A valine in a surface loop of the target, a DUF302 domain-containing protein from Chitinophaga, nestles among the side chains of the starting nanobody. The structures and binding outcomes here are all predictions, with no laboratory measurements behind them.

Target: MKTDKINTVIDQPFEQVLTAARKAIVNNGFLLLHEINPQAILASHQIVIGPIRQLLFFHPAYMQQLLQADPNAVIEVPLKLVLREVDDHSTAVTYSDPVLQLQDYSGLETLGSELSQRVTALLKELL

Starting nanobody: QVQLQESGGGLVQPGGSLRLSCAASGFTFSRTTMYWVRQAPEKGLEWVSTISSSGEDKYYKDSVKGRFTVSRDNAKNTLYLQMNSLKPEDAAQYYCAKLYPHPFIMKISTGPSFYRGQGTQVTVSS

Predicted starting complex, target first:
């Protein structure tokens, strides 16, 4: 069974992990571009869920590199980190490995490796 | 062991107000998302409100928006629901609740999805 999705559980509460993730994204060379709050969206439609947050991040310099090599890869970006409350002391973090996301595109092997290293570094700040 | 105890219910006239309280113990209240749910006679559980662990995010069922306010005091391990402009359709047993750890969307109408207390009755005279 092969997967490009990485899921890990951090032994910290949701709001603490969310705060740390916002900082770690910026600390590791990304712009935090947008947050999607499924909990708030579903609540406005009378559907109750626990906390989930999607953090979308990238950087114009990386977009420039991607476009120069293979514009068809734009569908793979921005990068996304998904946080989901598991219980009152733990949070699930899910993301796609940029190496695997970009491996089938021409000329993006180096960018995929650099992005993977930066995402790994930002995840270490959450641990 | 999770313990939740609701209080503050009673009989009010339409247009009246009540403030419900929920004393919590047996878990880290300040790190837990909390919920208010209610059940009218011969009906399933109905979601009323959600409040994040910090109290910064609050969500309400449409029919109570502008009339009900959820709040919490993390130093006292207490959840509150201020209910203003009460209507006959608000009459119900009210419960404070926390979710079981679960990987999917909650089905509010099924009680097994929540830890909850014994509830407190709100009656609105017709």
């Amino acid at each position: 069974m092969k997967t490009d999705k990485i899921n890990t559980v951090i032994d910290q509460p949701f709001e603490q992990v969310l705060t740390a993730a916002r900082k770690a994204i910026v600390n590791n060379g990304f712009l935090l571009l947008h947050e999607i709050n499924p909990q708030a969206i579903l609540a406005s439609h009378q559907i109750v869920i626990g906390p989930i947050r999607q953090l979308l991040f990238f950087h114009p310099a990386y977009m420039q590199q991607l476009l120069q090599a293979d514009p068809n890869a734009v569908i793979e970006v921005p990068l996304k980190l998904v946080l989901r409350e598991v219980d009152d002391h733990s949070t699930a973090v899910t993301y796609s490995d940029p190496v695997l996301q970009l491996q089938d595109y021409s000329g993006l092997e180096t960018l995929g490796s650099e992005l993977s290293q930066r995402v790994t570094a930002l995840l270490k700040e959450l641990l | 062991q999770v313990q939740l105890q609701e209080s503050g219910g009673g009989l009010v006239q339409p247009g009246g107000s009540l403030r419900l309280s929920c004393a919590a113990s047996g878990f880290t209240f300040s790190r837990t998302t909390m919920y208010w749910v209610r059940q009218a006679p011969e009906k399933g559980l109905e979601w009323v409100s959600t409040i994040s662990s910090s109290g910064e995010d609050k969500y309400y069922k449409d029919s109570v928006k502008g009339r009900f306010t959820v709040s919490r005091d993390n130093a006292k391990n207490t959840l509150y629901l201020q209910m203003n402009s009460l209507k006959p359709e608000d009459a119900a047993q009210y419960y404070c609740a926390k979710l079981y750890p679960h990987p999917f969307i909650m089905k509010i109408s099924t009680g097994p999805s929540f830890y909850r207390g014994q509830g407190t009755q709100v009656t609105v005279s017709s």

That valine is the target's Val48. Numbering runs sequentially along each chain, not by an antibody scheme. Every substitution is made in the parent, meaning the best nanobody so far.

## Mutant 1

Ser54 in CDR2 hydrogen-bonds to target Glu15 through both backbone and side chain. With histidine in place of Ser54, is the nanobody predicted to bind less or more avidly?

Result: Less avidly. No reliable pose emerges, perhaps because a ring cannot reproduce the small hydroxyl's fit against the carboxylate.

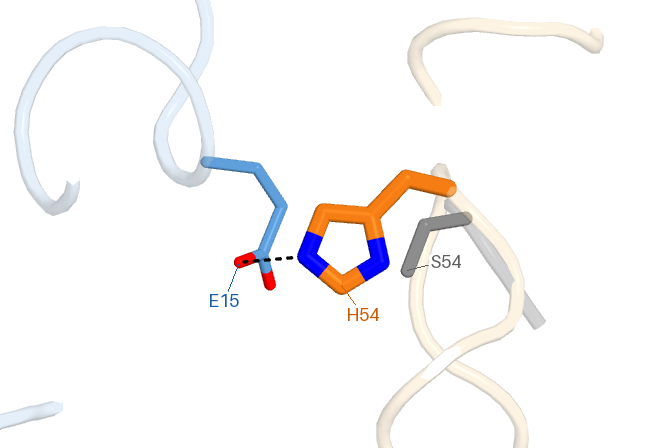
Histidine (orange) in place of Ser54 (gray), with target Glu15 (blue). Throughout, dashed lines are the polar contacts of just the one model drawn; some don't hold up in repeat predictions, and the text doesn't count them.

## Mutant 2

Ile108 in CDR3 rests against target Val48. How does tyrosine in place of Ile108 affect predicted binding?

Result: It probably matches the parent, which stays. Tyrosine finds no lasting contact, suggesting that isoleucine's contributes little.

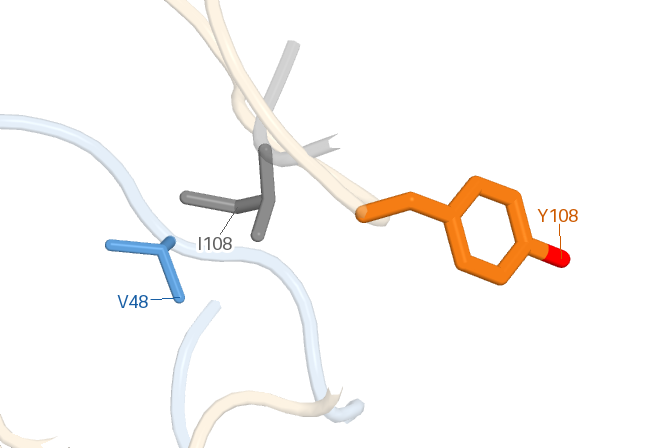
Tyrosine in place of Ile108, with target Val48.

## Mutant 3

Tyr35 in CDR1 leans on target Val48, and Ser53 in CDR2 hydrogen-bonds to target Glu15. With arginine in place of Tyr35 and tyrosine in place of Ser53, is predicted binding stronger or weaker?

Result: Weaker. The pose becomes uncertain. Charge beside the valine or crowding at the glutamate could be responsible.

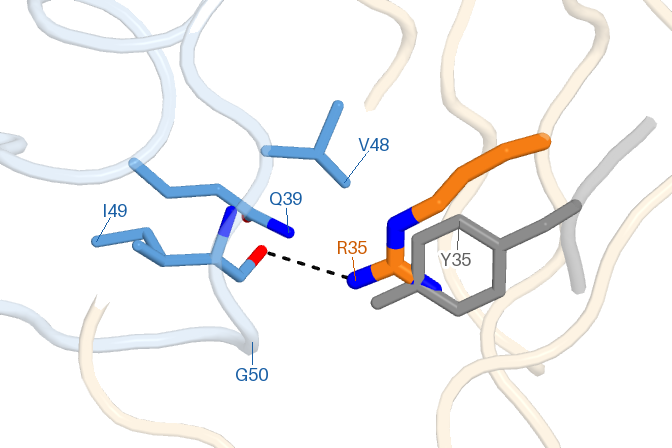
Arginine in place of Tyr35, with target Gln39, Val48, Ile49 and Gly50.

## Mutant 4

Alanine in place of Ile108 trims the side chain that meets target Val48. Does this change predicted binding at all?

Result: Not really, and the parent stays. Alanine also loses the contact, which again looks dispensable.

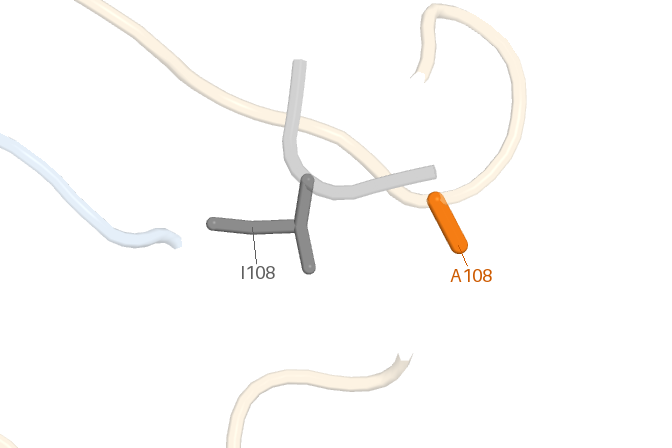
Alanine in place of Ile108, with the parent laid onto the mutant's pose.

## Mutant 5

Lysine in place of Tyr35 removes the ring lying against target Val48. Should we expect less or more avid binding?

Result: Less avid in the model. No convincing complex forms, plausibly because a charged amine is costly to bury beside valine.

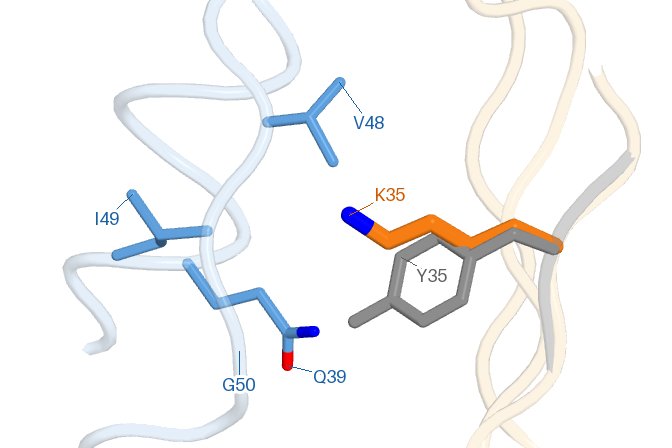
Lysine in place of Tyr35, laid onto the parent's pose, with target Gln39, Val48, Ile49 and Gly50.

## Mutant 6

Asp57 in CDR2 forms a salt bridge with target Arg53, near the like-charged target Glu15. Ile105 in CDR3 contacts target Ile49. How do arginine in place of Asp57 and leucine in place of Ile105 fare together?

Result: The mutant is predicted to underperform the parent. Its pose is unreliable. Arginine may repel target Arg53, although leucine's different shape could also matter.

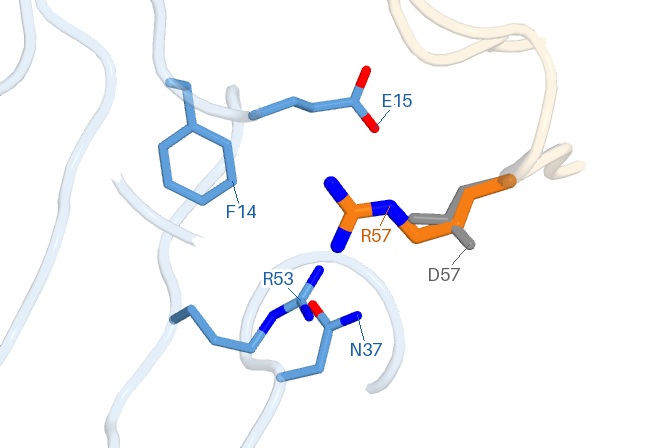
Arginine in place of Asp57, laid onto the parent's pose, with target Phe14, Glu15, Asn37 and Arg53.

## Mutant 7

Thr32 in CDR1 grazes target Asp88, and Met106 in CDR3 grazes target Val48. With histidine in place of Thr32 and phenylalanine in place of Met106, is computed binding stronger or weaker?

Result: Weaker. No clear pose remains. Either ring may be too bulky, but their effects cannot be separated.

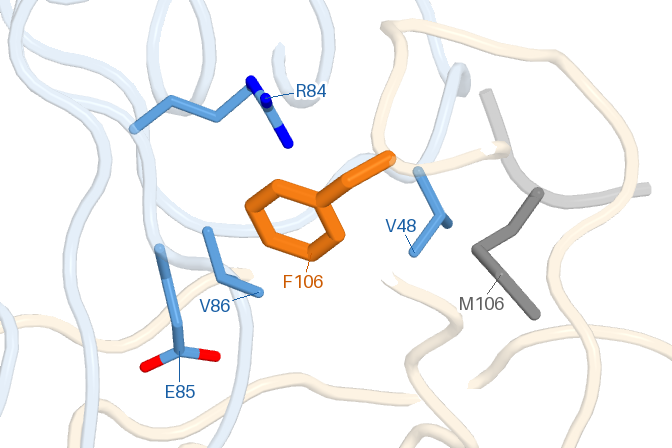
Phenylalanine in place of Met106, laid onto the parent's pose, with target Val48, Arg84, Glu85 and Val86.

## Mutant 8

Leu99 in CDR3 just reaches target Gly50. Does arginine in place of Leu99 do anything to predicted binding?

Result: Yes, it strengthens it, and this mutant becomes the parent. Arg99 presses against target Gly50 and forms a salt bridge with target Glu85. The binder's Phe104 gains packing against target Ile49 and Gly50, plus a backbone hydrogen bond with the latter. The charge pair probably helps seat CDR3.

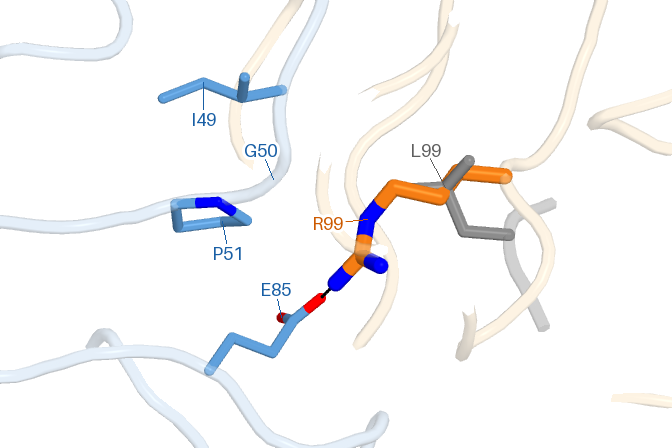
Arginine in place of Leu99, with target Ile49, Gly50, Pro51 and Glu85.

## Mutant 9

Phe104 in CDR3 now lies against target Ile49, Gly50, Pro51, Ile52 and Arg84. With tyrosine in place of Phe104, is modelled binding less or more avid?

Result: Less avid. Tyrosine hydrogen-bonds to the target backbone at Gly50 and Pro51, but loses the proline packing and the backbone-to-backbone bond. Accommodating the hydroxyl may shift the residue unfavorably.

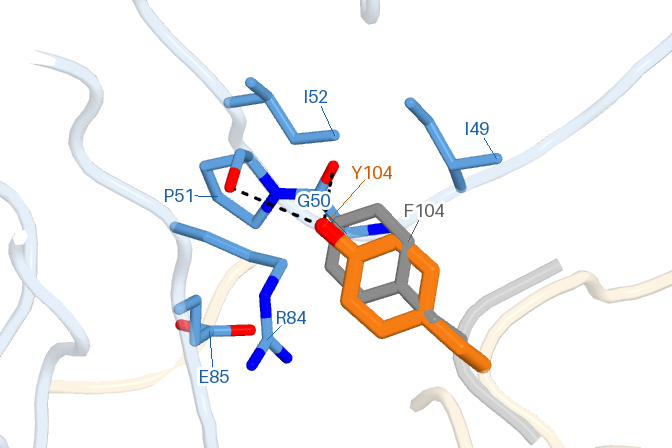
Tyrosine in place of Phe104, with target Ile49 through Ile52, Arg84 and Glu85.

## Mutant 10

Thr33 in CDR1 brushes target Gln39, Pro51 and Glu85. How does asparagine in place of Thr33 affect predicted binding?

Result: It probably matches the parent, which stays. Asn33 settles against target Pro51 and binder Thr32 hydrogen-bonds to target Asp88, while binder Ile108 leaves target Val48. These changes apparently add up to little.

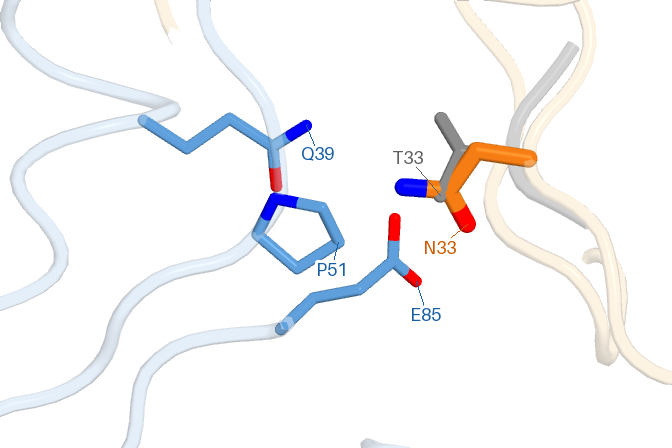
Asparagine in place of Thr33, with target Gln39, Pro51 and Glu85.

## Mutant 11

In this parent, Pro101 in CDR3 skims target Val86. With methionine in place of Pro101, is predicted binding stronger or weaker?

Result: Neither; about equal, so proline stays. Methionine meets target Asp87, while gains and losses elsewhere in the interface may cancel.

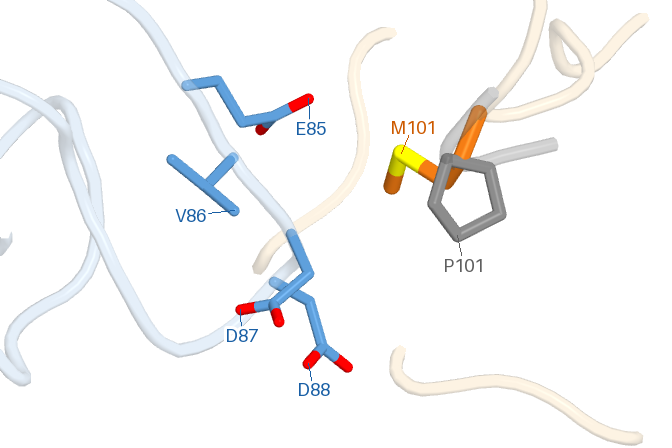
Methionine in place of Pro101, with target Glu85 through Asp88.

## Mutant 12

Tyr35 now both touches target Val48 and hydrogen-bonds to the backbone of target Ile49. Does histidine in place of Tyr35 alter computed binding?

Result: Yes, it strengthens it, giving a new parent. Histidine only grazes target Val48, and binder Ile108 loses its packing there. The contacts do not explain the gain.

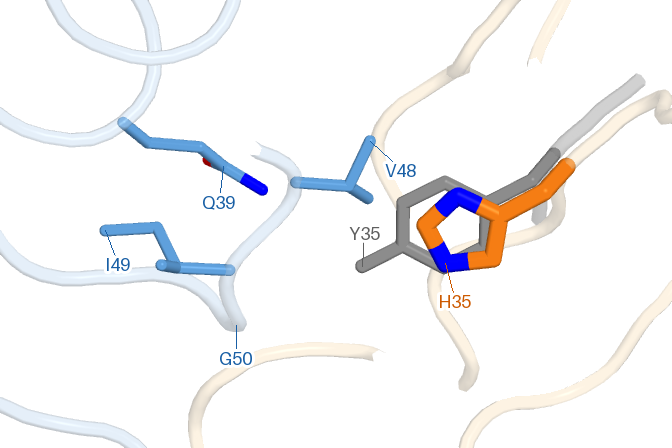
Histidine in place of Tyr35, with target Gln39, Val48, Ile49 and Gly50.

## Mutant 13

Phe104 sits against target Ile49, Gly50, Ile52 and Arg84, pairing backbones with the glycine. With asparagine in place of Phe104, is predicted binding less or more avid?

Result: Far less avid. No dependable pose survives, probably because a small polar amide cannot replace the ring's nonpolar surface.

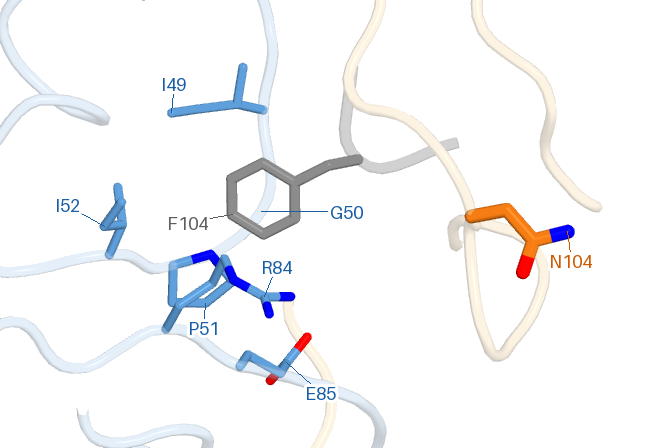
Asparagine in place of Phe104, laid onto the parent's pose, with target Ile49 through Ile52, Arg84 and Glu85.

## Mutant 14

His35 makes only glancing contact with target Val48. How does valine in place of His35 fare?

Result: It is predicted to underperform the parent. Valine's contact is equally faint, and binder Arg31 gains packing against target Asp88. Neither accounts for the decline.

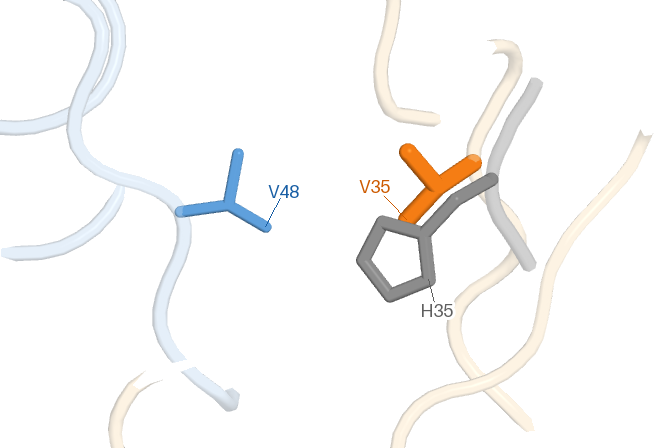
Valine in place of His35, with target Val48.

## Mutant 15

Thr32 lies just within reach of target Asp88. With tyrosine in place of Thr32, is modelled binding stronger or weaker?

Result: Far weaker. The nanobody has no trustworthy placement. There may be no room for a ring, which also fits the earlier mutant containing His32.

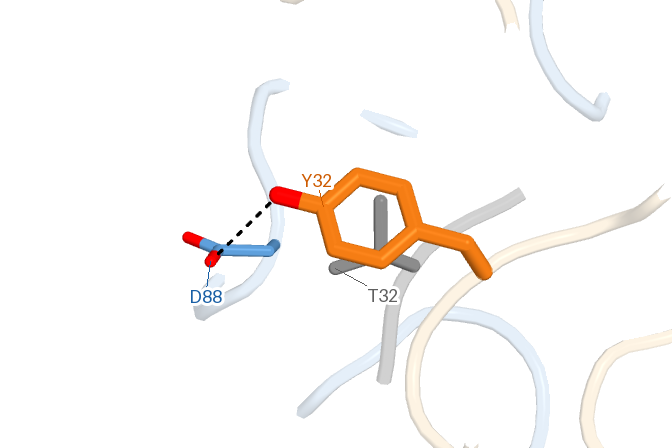
Tyrosine in place of Thr32, with target Asp88.

## Mutant 16

Ile105 rests on target Ile49. Does glycine in place of Ile105 matter to predicted binding?

Result: Yes, it weakens it greatly. No settled pose appears. Glycine removes the hydrophobic side chain and may also loosen CDR3.

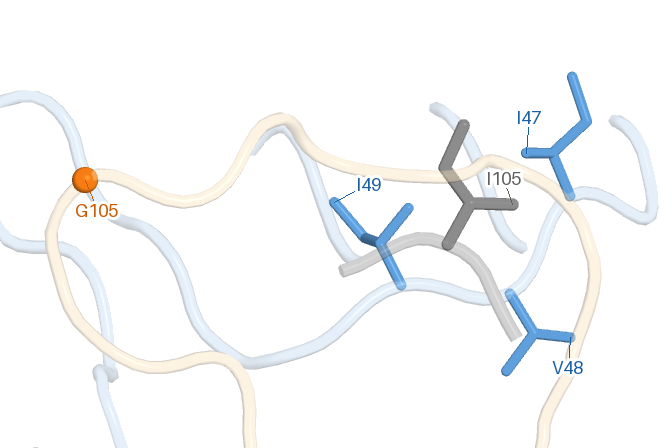
Glycine in place of Ile105, laid onto the parent's pose, with target Ile47, Val48 and Ile49.

## Mutant 17

Arg31 in CDR1 lies against target Pro13, while His35 brushes target Val48. With tyrosine in place of Arg31 and serine in place of His35, is predicted binding less or more avid?

Result: Far more avid, and both substitutions are kept. Tyr31 covers target Pro13, Asp88 and His89, while Ser35 hardly reaches target Val48. The ring's broader packing may help, but neither substitution is tested alone.

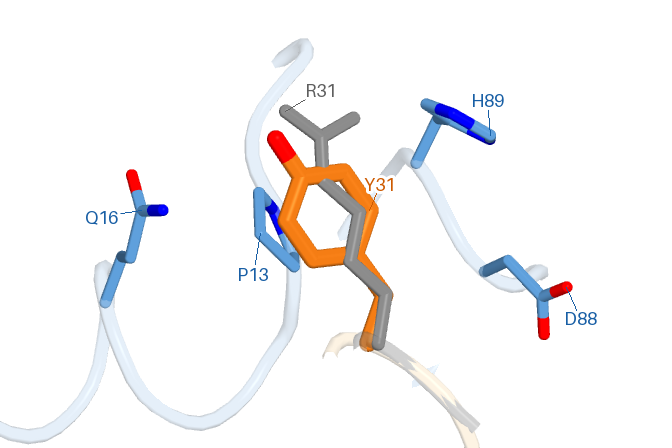
Tyrosine in place of Arg31, with target Pro13, Gln16, Asp88 and His89.

## What the target wants

Mutant 17 is the best overall. It carries Tyr31, Ser35 and Arg99, and is predicted to bind far better than the starting nanobody.

Final sequence: QVQLQESGGGLVQPGGSLRLSCAASGFTFSYTTMSWVRQAPEKGLEWVSTISSSGEDKYYKDSVKGRFTVSRDNAKNTLYLQMNSLKPEDAAQYYCAKRYPHPFIMKISTGPSFYRGQGTQVTVSS

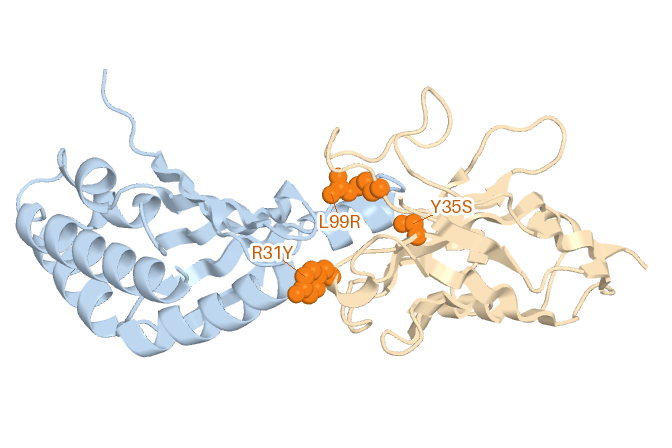
The final complex, with the target pale blue, the binder pale orange and the side chains that differ from the start as orange spheres.

The predictions favor a CDR3 that fits the target loop from Val48 to Gly50. That means arginine at binder position 99 to pair with target Glu85, phenylalanine at 104, and a hydrophobic side chain such as isoleucine at 105 against target Ile49. Binder Phe104 and Met106 add backbone hydrogen bonds, while positions 101 and 108 tolerate the substitutions tried.

In CDR1, they favor Tyr31 together with Ser35, and a compact Thr32, which joins binder Lys98 in engaging target Asp88. In CDR2, they favor keeping the small, polar Ser54 at target Glu15 and, less certainly, the acidic Asp57 at target Arg53. The binder's aromatic Trp47 and Tyr59 also line the interface, though neither is varied.

The predictions argue against rings at binder positions 32 and 54, positive charge or valine at 35, tyrosine or asparagine at 104, and glycine at 105.